L-rhamnose mutarotase from Streptomyces is an enzyme that interconverts the α and β forms of rhamnose. The site here was a patch of helices and loops, approached by a 124-residue nanobody. The structures were all modeled, so every effect on binding is a prediction and none was measured.

Target sequence: MRDFAFTLPIPDERVQELRDLLTEVRRPERISGLARRARHAGYHRERMFVQTGESGSFLIVYLEFDEDTDPLEFQKRLMSYQDEWTAWWDPQYTSFFQGDLAPHAELLFAWDHDE

Starting nanobody: QVQLQESGGGLVQAGGSLRLSCAASGRTDSRYSMGWFRQAPGKEREFVAAIMLDNGSTYDADSVKGRFAISRDNAKNTVYLQMNSLKPEDTAVYYCAAKALNEGGNYYTFTQYWGQGTQVTVSS

Here is the predicted structure of the unmutated complex.
Amino acid sequence: MRDFAFTLPIPDERVQELRDLLTEVRRPERISGLARRARHAGYHRERMFVQTGESGSFLIVYLEFDEDTDPLEFQKRLMSYQDEWTAWWDPQYTSFFQGDLAPHAELLFAWDHDE
Amino acid sequence: QVQLQESGGGLVQAGGSLRLSCAASGRTDSRYSMGWFRQAPGKEREFVAAIMLDNGSTYDADSVKGRFAISRDNAKNTVYLQMNSLKPEDTAVYYCAAKALNEGGNYYTFTQYWGQGTQVTVSS
């Protein structure tokens, strides 16, 4: 598969903290570390969204792989990767998690306008 | 569990060299990366270097790039940190670290394991 997605429940009161973290990732010195991890893990596009409603807040993550990839092998490469950037990123990002992460989402439909 | 044992710390003059070793034991079949962190008194623990055990790729902190080199001996389950051109600001407790993946359900998580630390002191 080339598309990988999952969701993560986020406490409503921590949504602003997540926005601030992702703003920091955009700084040049931080984004270069994300790029190194992306090359190691084998993806070239990432989108992160937060959705907030009456049922709570959810982080939505989408990744596009460079080539057809086993999602479990991708997760292994991503989660085992370690450098200066992950030393900064991992403690903050994992602080939003409680317990086991859900499986990746099933892709049901894909269509590109470029025919 | 993964156990990590550092060795090779000590006192060295500025400009000198030292090699740290970290031997891993226990659950080594799920260990995917190893590395070094350091902590000077009154400072936060900081990343130094890491090696990916699947393909041998290495990553160094900017503060040590060109002076320190991480390497491995898979037969001994050991990683090394070669430290050259040492400076007084390299003085710290050096900790071996390992990332081991926890398997569960359809989604992997990781555990970070730490050694006890070894003191490196660089004198002028």

Numbering is sequential along each chain, with no antibody scheme. At the start, the target's Gln82 was surrounded by the nanobody's Ser33, Ala50, Met52, Lys99 and Gln112, and Lys99 also formed a salt bridge with target Asp90. Framework Phe37 and Phe47 covered target Ala87, Asp83 and Glu84, while CDR3 supplied the aromatics Tyr107, Tyr108 and Phe110.

The first mutant, S33R with Y107D and F110L, was predicted to bind far more weakly. Ser33 in CDR1 had hydrogen-bonded to the target's Gln82 and Ser80 backbone, Tyr107 had lain against target Gln75 and Leu101, and Phe110 against target Met79, Asp90 and Thr94. No reliable complex emerged, though arginine may have been too bulky for the serine's place.

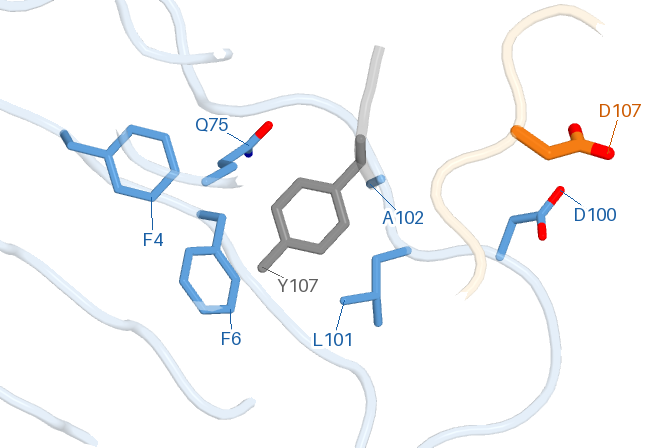
Y107D overlaid on the earlier pose near target Gln75 and Leu101, with the old side chain gray, the new one orange and target residues blue. These views use one predicted model apiece and draw its polar contacts as dashes; the discussion ignores those that don't recur across predictions.

Combining M52F, N55G and Y107R was predicted to weaken binding. In CDR2, Met52 had rested on target Tyr81 and Gln82, while Asn55 only grazed target His40. The new placement was uncertain, but a rigid ring at 52 or a charge beside the target's Leu101 could have fitted poorly.

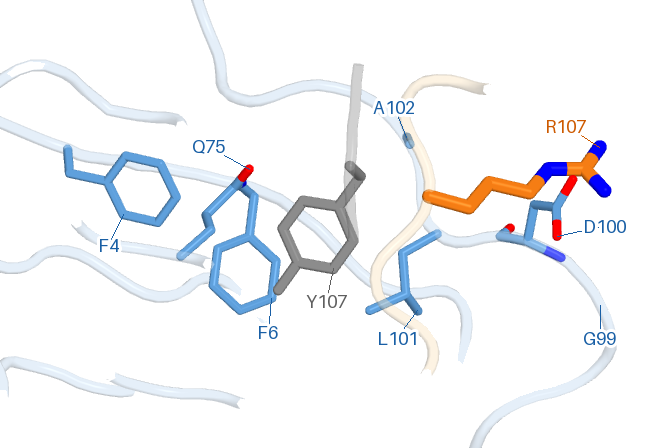
Y107R overlaid on the earlier pose near target Gln75, Asp100 and Leu101.

G35L, N106G and Y107F together were predicted to weaken binding sharply. Gly35 in CDR1 had sat at the edge of target Gln82, and Asn106 had brushed target Leu72, Gln75 and Pro103. Position 107 lost only a hydroxyl, so crowding at 35 or a looser CDR3 seemed likelier causes, though the model was too uncertain to tell.

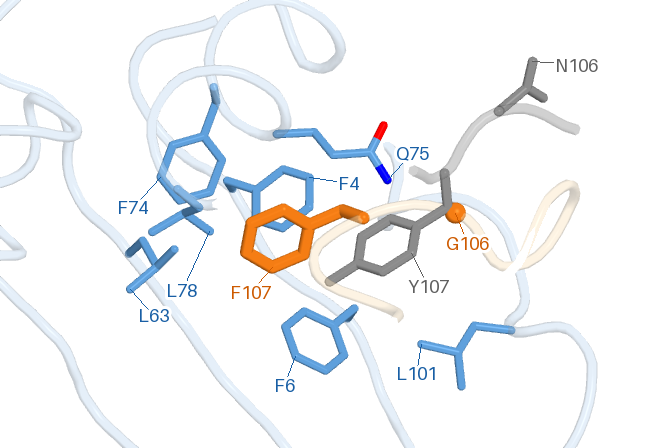
Y107F and N106G with target Phe74, Gln75, Leu78 and Leu101.

With G35R, Y107Q and F110Y, the nanobody was predicted to bind much more weakly. It again had no dependable binding position. Like the previous mutant, it put a large side chain where glycine had adjoined target Gln82, although both CDR3 mutations also added polarity to contact surfaces.

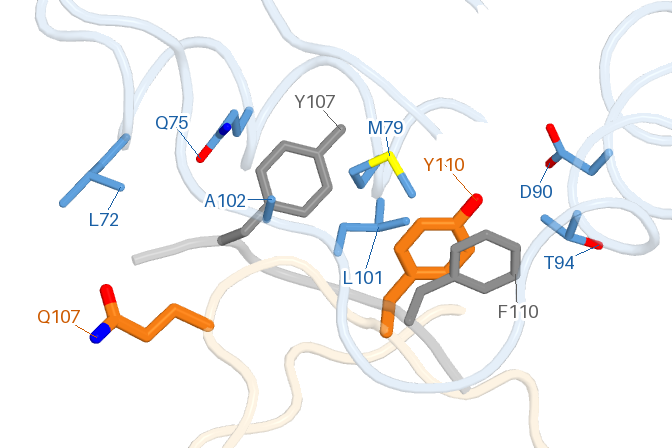
F110Y and Y107Q overlaid on the earlier pose near target Met79, Asp90 and Leu101.

The CDR3 pair F110M and Q112Y was predicted to weaken binding. Met110 kept the phenylalanine's contacts with target Met79, Asp90 and Thr94. Tyr112 gave up the hydrogen bond to target Gln82 and instead touched and hydrogen-bonded to target Asp90. That may have been a poor trade, since the nanobody's Lys99 already engaged this carboxylate.

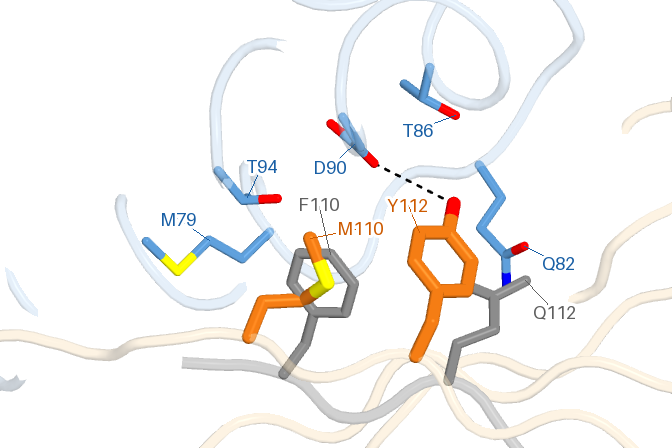
F110M and Q112Y with target Met79, Gln82, Asp90 and Thr94.

S33F, K99D and F110S made a mutant predicted to bind far more weakly. Its orientation was unresolved, but the chemistry suggested several problems. Phenylalanine could not make Ser33's side-chain hydrogen bonds, aspartate replaced the positive partner of target Asp90 with a like charge, and serine offered little to cover target Met79.

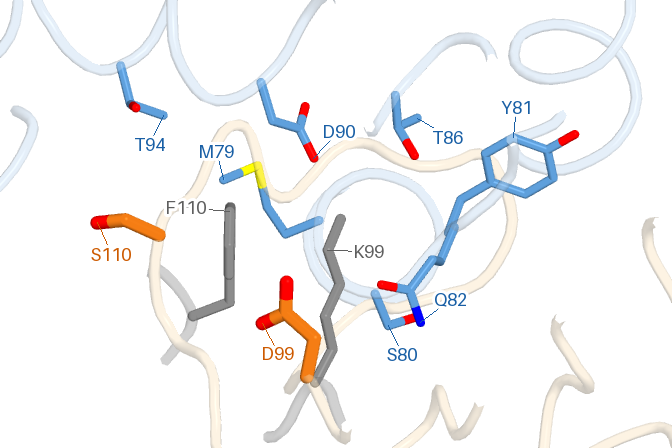
K99D and F110S overlaid on the earlier pose near target Met79, Gln82 and Asp90.

Y32R, Y59T and Y108S were together predicted to strengthen binding. In CDR1, Arg32 reached target Ser80, where tyrosine had made no lasting contact. In CDR2, Thr59 kept the contacts with target Tyr81 and Asp83 and added a hydrogen bond to the target's Gln82 backbone. Ser108 only skimmed target Leu72 and Lys76, which tyrosine had leaned on.

Elsewhere, Phe110 gained contact with target Ser80, while Lys99 lost its hydrogen bond to the target's Tyr81 backbone. The new contacts plausibly outweighed the losses, though no mutation could be credited alone. All three were carried forward in the new running best.

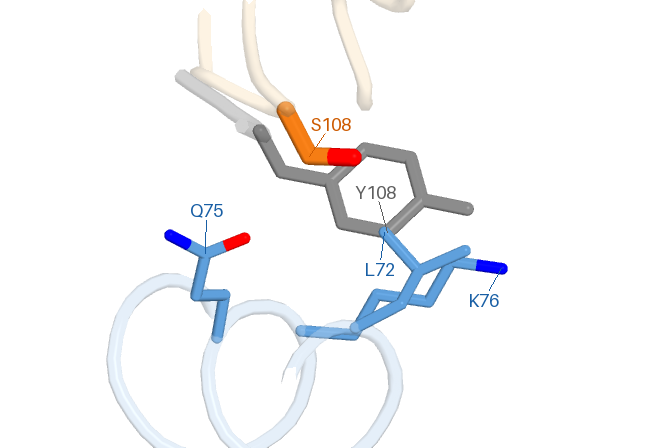
Y108S with target Leu72, Gln75 and Lys76.

Adding Y107Q and Q112Y to the running best was predicted to weaken binding. Gln107 stayed against target Leu101 and gained a hydrogen bond to the target's Ala102 backbone, while Tyr112 again bonded to target Asp90. However, the nanobody shifted, losing Phe110's contact with target Ser80 and the hydrogen bond between its Asp62 backbone and target Glu84. The gains may not have paid for that movement.

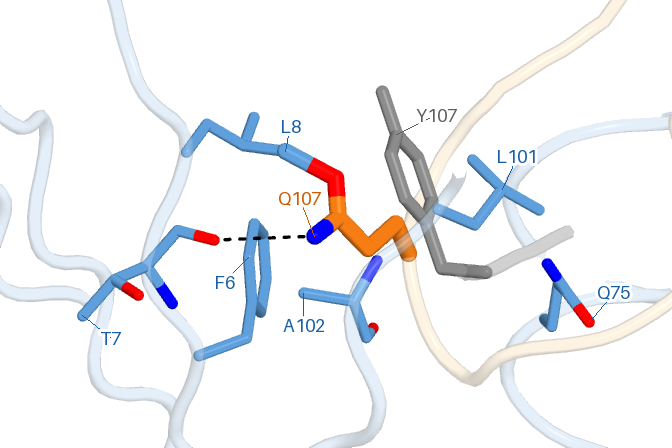
Y107Q near target Gln75, Leu101 and Ala102, with the old binder overlaid on the new pose.

Pairing Y107Q with F110M gave a mutant predicted to bind far more tightly. Gln107 now lay against target Asp100 and hydrogen-bonded to the target's Leu101 backbone. Met110 kept the contacts Phe110 had by then with target Lys76, Met79 and Ser80, and added a backbone-to-backbone hydrogen bond with target Gly99. Between them, Ser108 paired its backbone with that of target Leu101, and Thr109 settled against target Gly99.

Replacing two rings with flexible side chains apparently let CDR3 lie along this target loop. Each mutation had earlier fared poorly alongside Q112Y, so either that tyrosine was the liability or these two needed the right neighbors. Both were kept, and this became the running best.

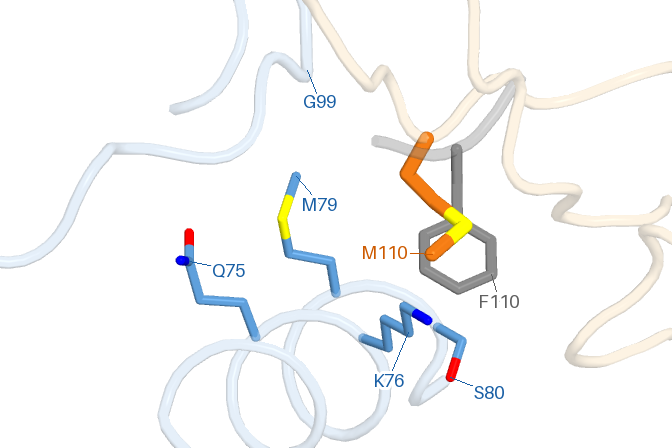
F110M with target Lys76, Met79, Ser80 and Gly99.

L101E, Q107W and T109L, all in CDR3, were predicted to weaken binding. The nanobody's new Glu101 formed a salt bridge with target Lys76. But Trp107 turned toward target Leu72, Gln75 and Pro103, Leu109 moved to target Met79, and the hydrogen bonds from 107, 108 and 109 to the target loop disappeared. The added charge pair and hydrophobic contact seemed not to replace them.

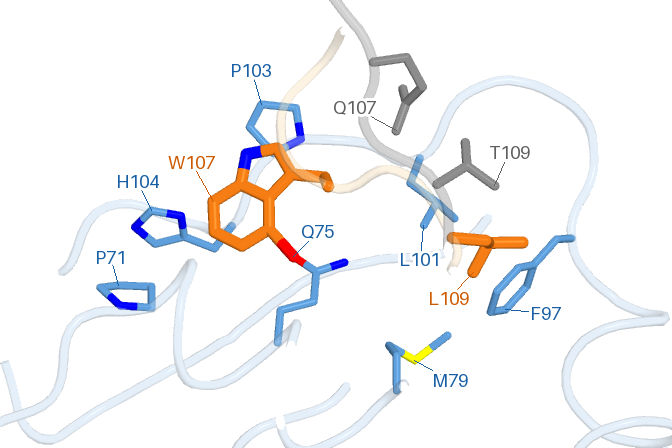
Q107W and T109L near target Gln75, Met79 and Pro103, with the old binder overlaid on the new pose.

A mutant carrying L101W and Q112N was predicted to bind much more weakly. The nanobody's Leu101 had touched target Lys76 and Leu101, but neither new residue held a stable contact. The binder moved, separating Ser33 and Lys99 from target Gln82, and Phe37 from target Ala87. Since Gln112 had been peripheral by then, tryptophan's bulk was the likelier cause.

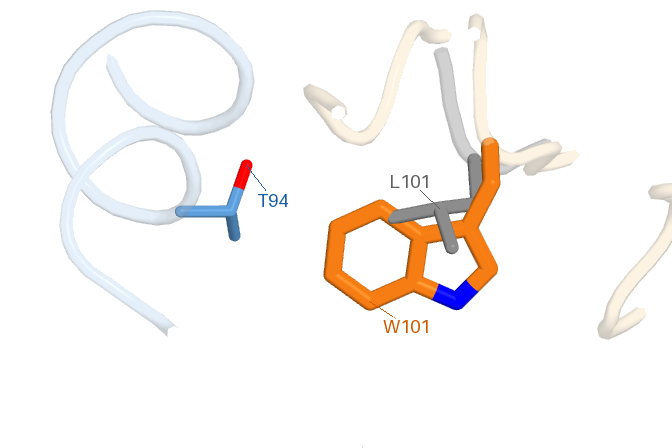
L101W and target Thr94, with the old binder overlaid on the new pose.

Restoring two original tyrosines through R32Y and Q107Y was predicted to weaken binding. Tyr32 lost arginine's contacts with target Lys76 and Ser80. Tyr107 only brushed target Leu101, and Ser108 and Thr109 lost their backbone bond to that residue and contact with target Gly99, respectively. Met110 was still present, so it apparently could not maintain the whole arrangement alone.

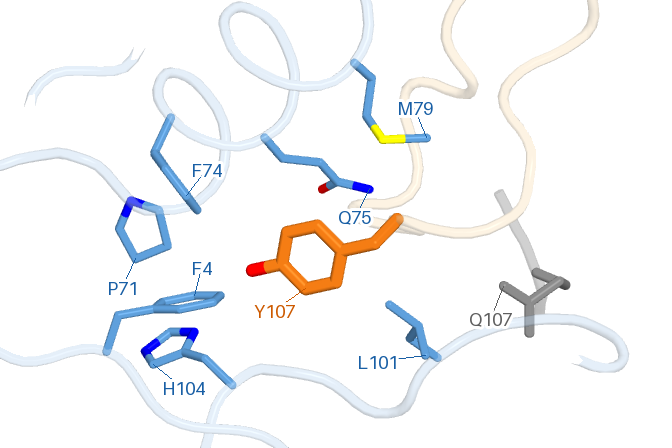
Q107Y near target Gln75, Met79 and Leu101, with the old binder overlaid on the new pose.

K99L with S108G was predicted to weaken binding greatly. In the running best, Lys99 bridged to target Asp90, hydrogen-bonded to the target's Met79 backbone and ran alongside target Ser80 and Gln82. The mutant could not be placed reliably, but leucine could supply neither polar interaction, and glycine may have loosened the backbone paired with target Leu101.

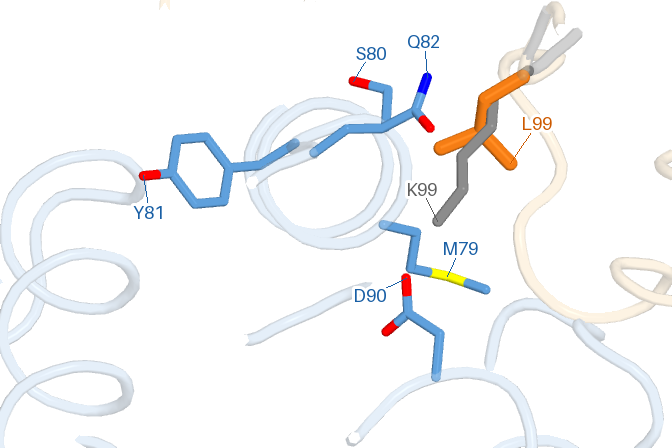
K99L overlaid on the earlier pose near target Met79, Gln82 and Asp90.

For K99E, Q107Y and S108Y, binding was predicted to be far weaker. No trustworthy complex was obtained. Glutamate would be expected to repel target Asp90, and the tyrosines returned bulk to the segment that had fitted against target Asp100 and Leu101.

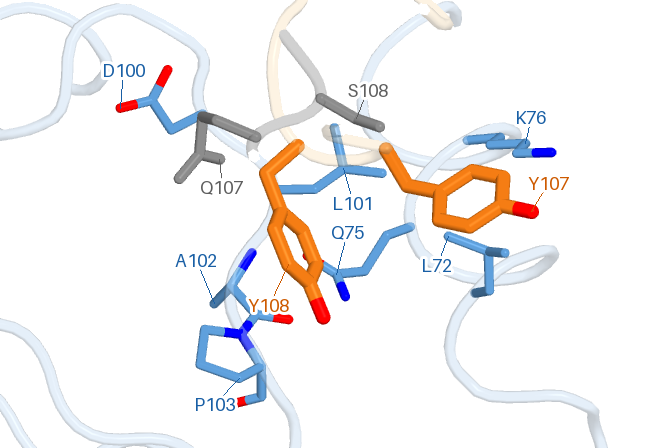
S108Y and Q107Y overlaid on the earlier pose near target Lys76, Asp100 and Leu101.

The A50N and K99Y mutant was predicted to bind much more weakly. Its position was also uncertain. Asparagine may have crowded target Gln82, which Ala50 had touched, and tyrosine could not form the salt bridge. Every replacement of Lys99 had removed its positive charge and fared badly, though always alongside other mutations.

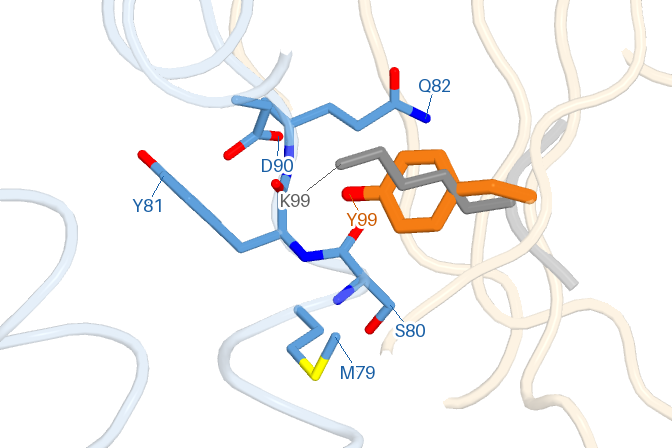
K99Y overlaid on the earlier pose near target Met79, Gln82 and Asp90.

S33P plus L101M was predicted to weaken binding substantially. The model did not settle on a clear interface. Methionine was a mild substitute for the nanobody's Leu101, whereas proline lacked the hydrogen-bond donors Ser33 could offer target Ser80 and Gln82, making it the stronger suspect.

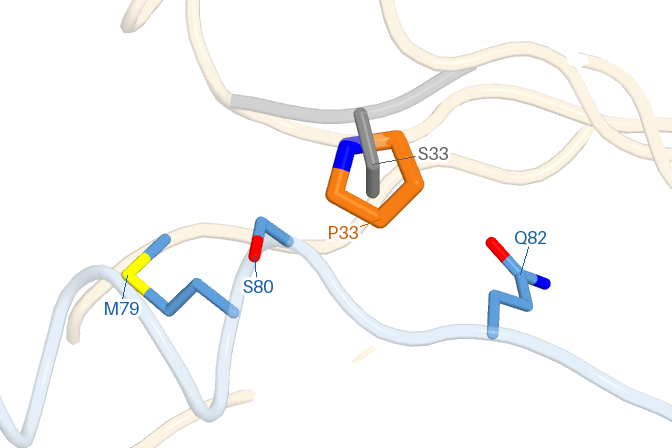
S33P with target Met79, Ser80 and Gln82.

With R32S, S108N and T109N, the nanobody was predicted to bind more weakly. Ser32 scarcely reached target Ser80, and both asparagines only grazed target Asp100, to which Thr109 had hydrogen-bonded. Even the unchanged Gln107 and Met110 lost their hydrogen bonds to the target backbone. This suggested that the segment needed a particular shape as well as polarity.

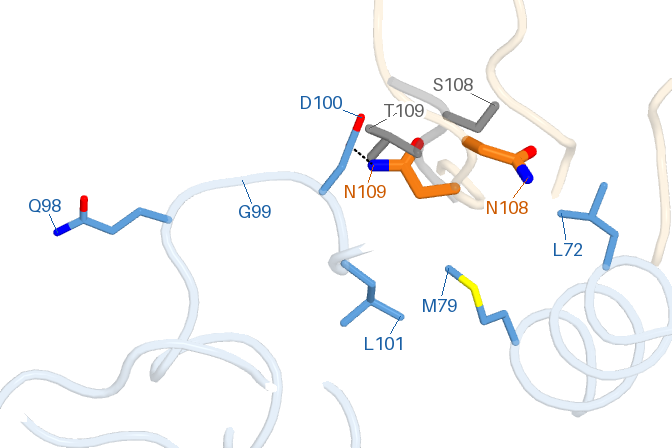
S108N and T109N with target Gly99, Asp100 and Leu101.

The best design overall carried Y32R, Y59T, Y107Q, Y108S and F110M. It had a confidently modeled interface and was predicted to bind far more tightly than the starting nanobody.

Final nanobody: QVQLQESGGGLVQAGGSLRLSCAASGRTDSRRSMGWFRQAPGKEREFVAAIMLDNGSTTDADSVKGRFAISRDNAKNTVYLQMNSLKPEDTAVYYCAAKALNEGGNQSTMTQYWGQGTQVTVSS

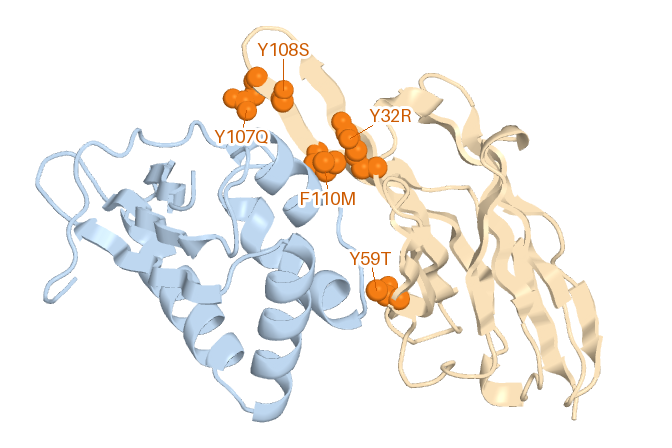
The final complex, with the target pale blue, the nanobody pale orange and side chains that differ from the start as orange spheres.

The predictions favored a binder that held two neighboring parts of this target. Around target Gln82, they favored a small hydrogen-bonding Ser33, compact Gly35 and Ala50, Thr59 reaching the backbone, and a positive Lys99 for target Asp90. The framework phenylalanines covered target Asp83, Glu84 and Ala87. Along target Gly99 to Leu101, they favored Gln107, Ser108, Thr109 and a flexible, hydrophobic Met110, which together hydrogen-bonded mostly to backbone. The nanobody's Leu101 and long Arg32 lay against target Lys76, the arginine despite its like charge.

Mutants were predicted to bind more weakly when they removed the charge at nanobody position 99, enlarged 33, 35 or 50, put tryptophan at 101 or tyrosine at 112, or returned aromatics to 107 and 108. Because every mutant combined mutations, these preferences were better supported as a set than one position at a time.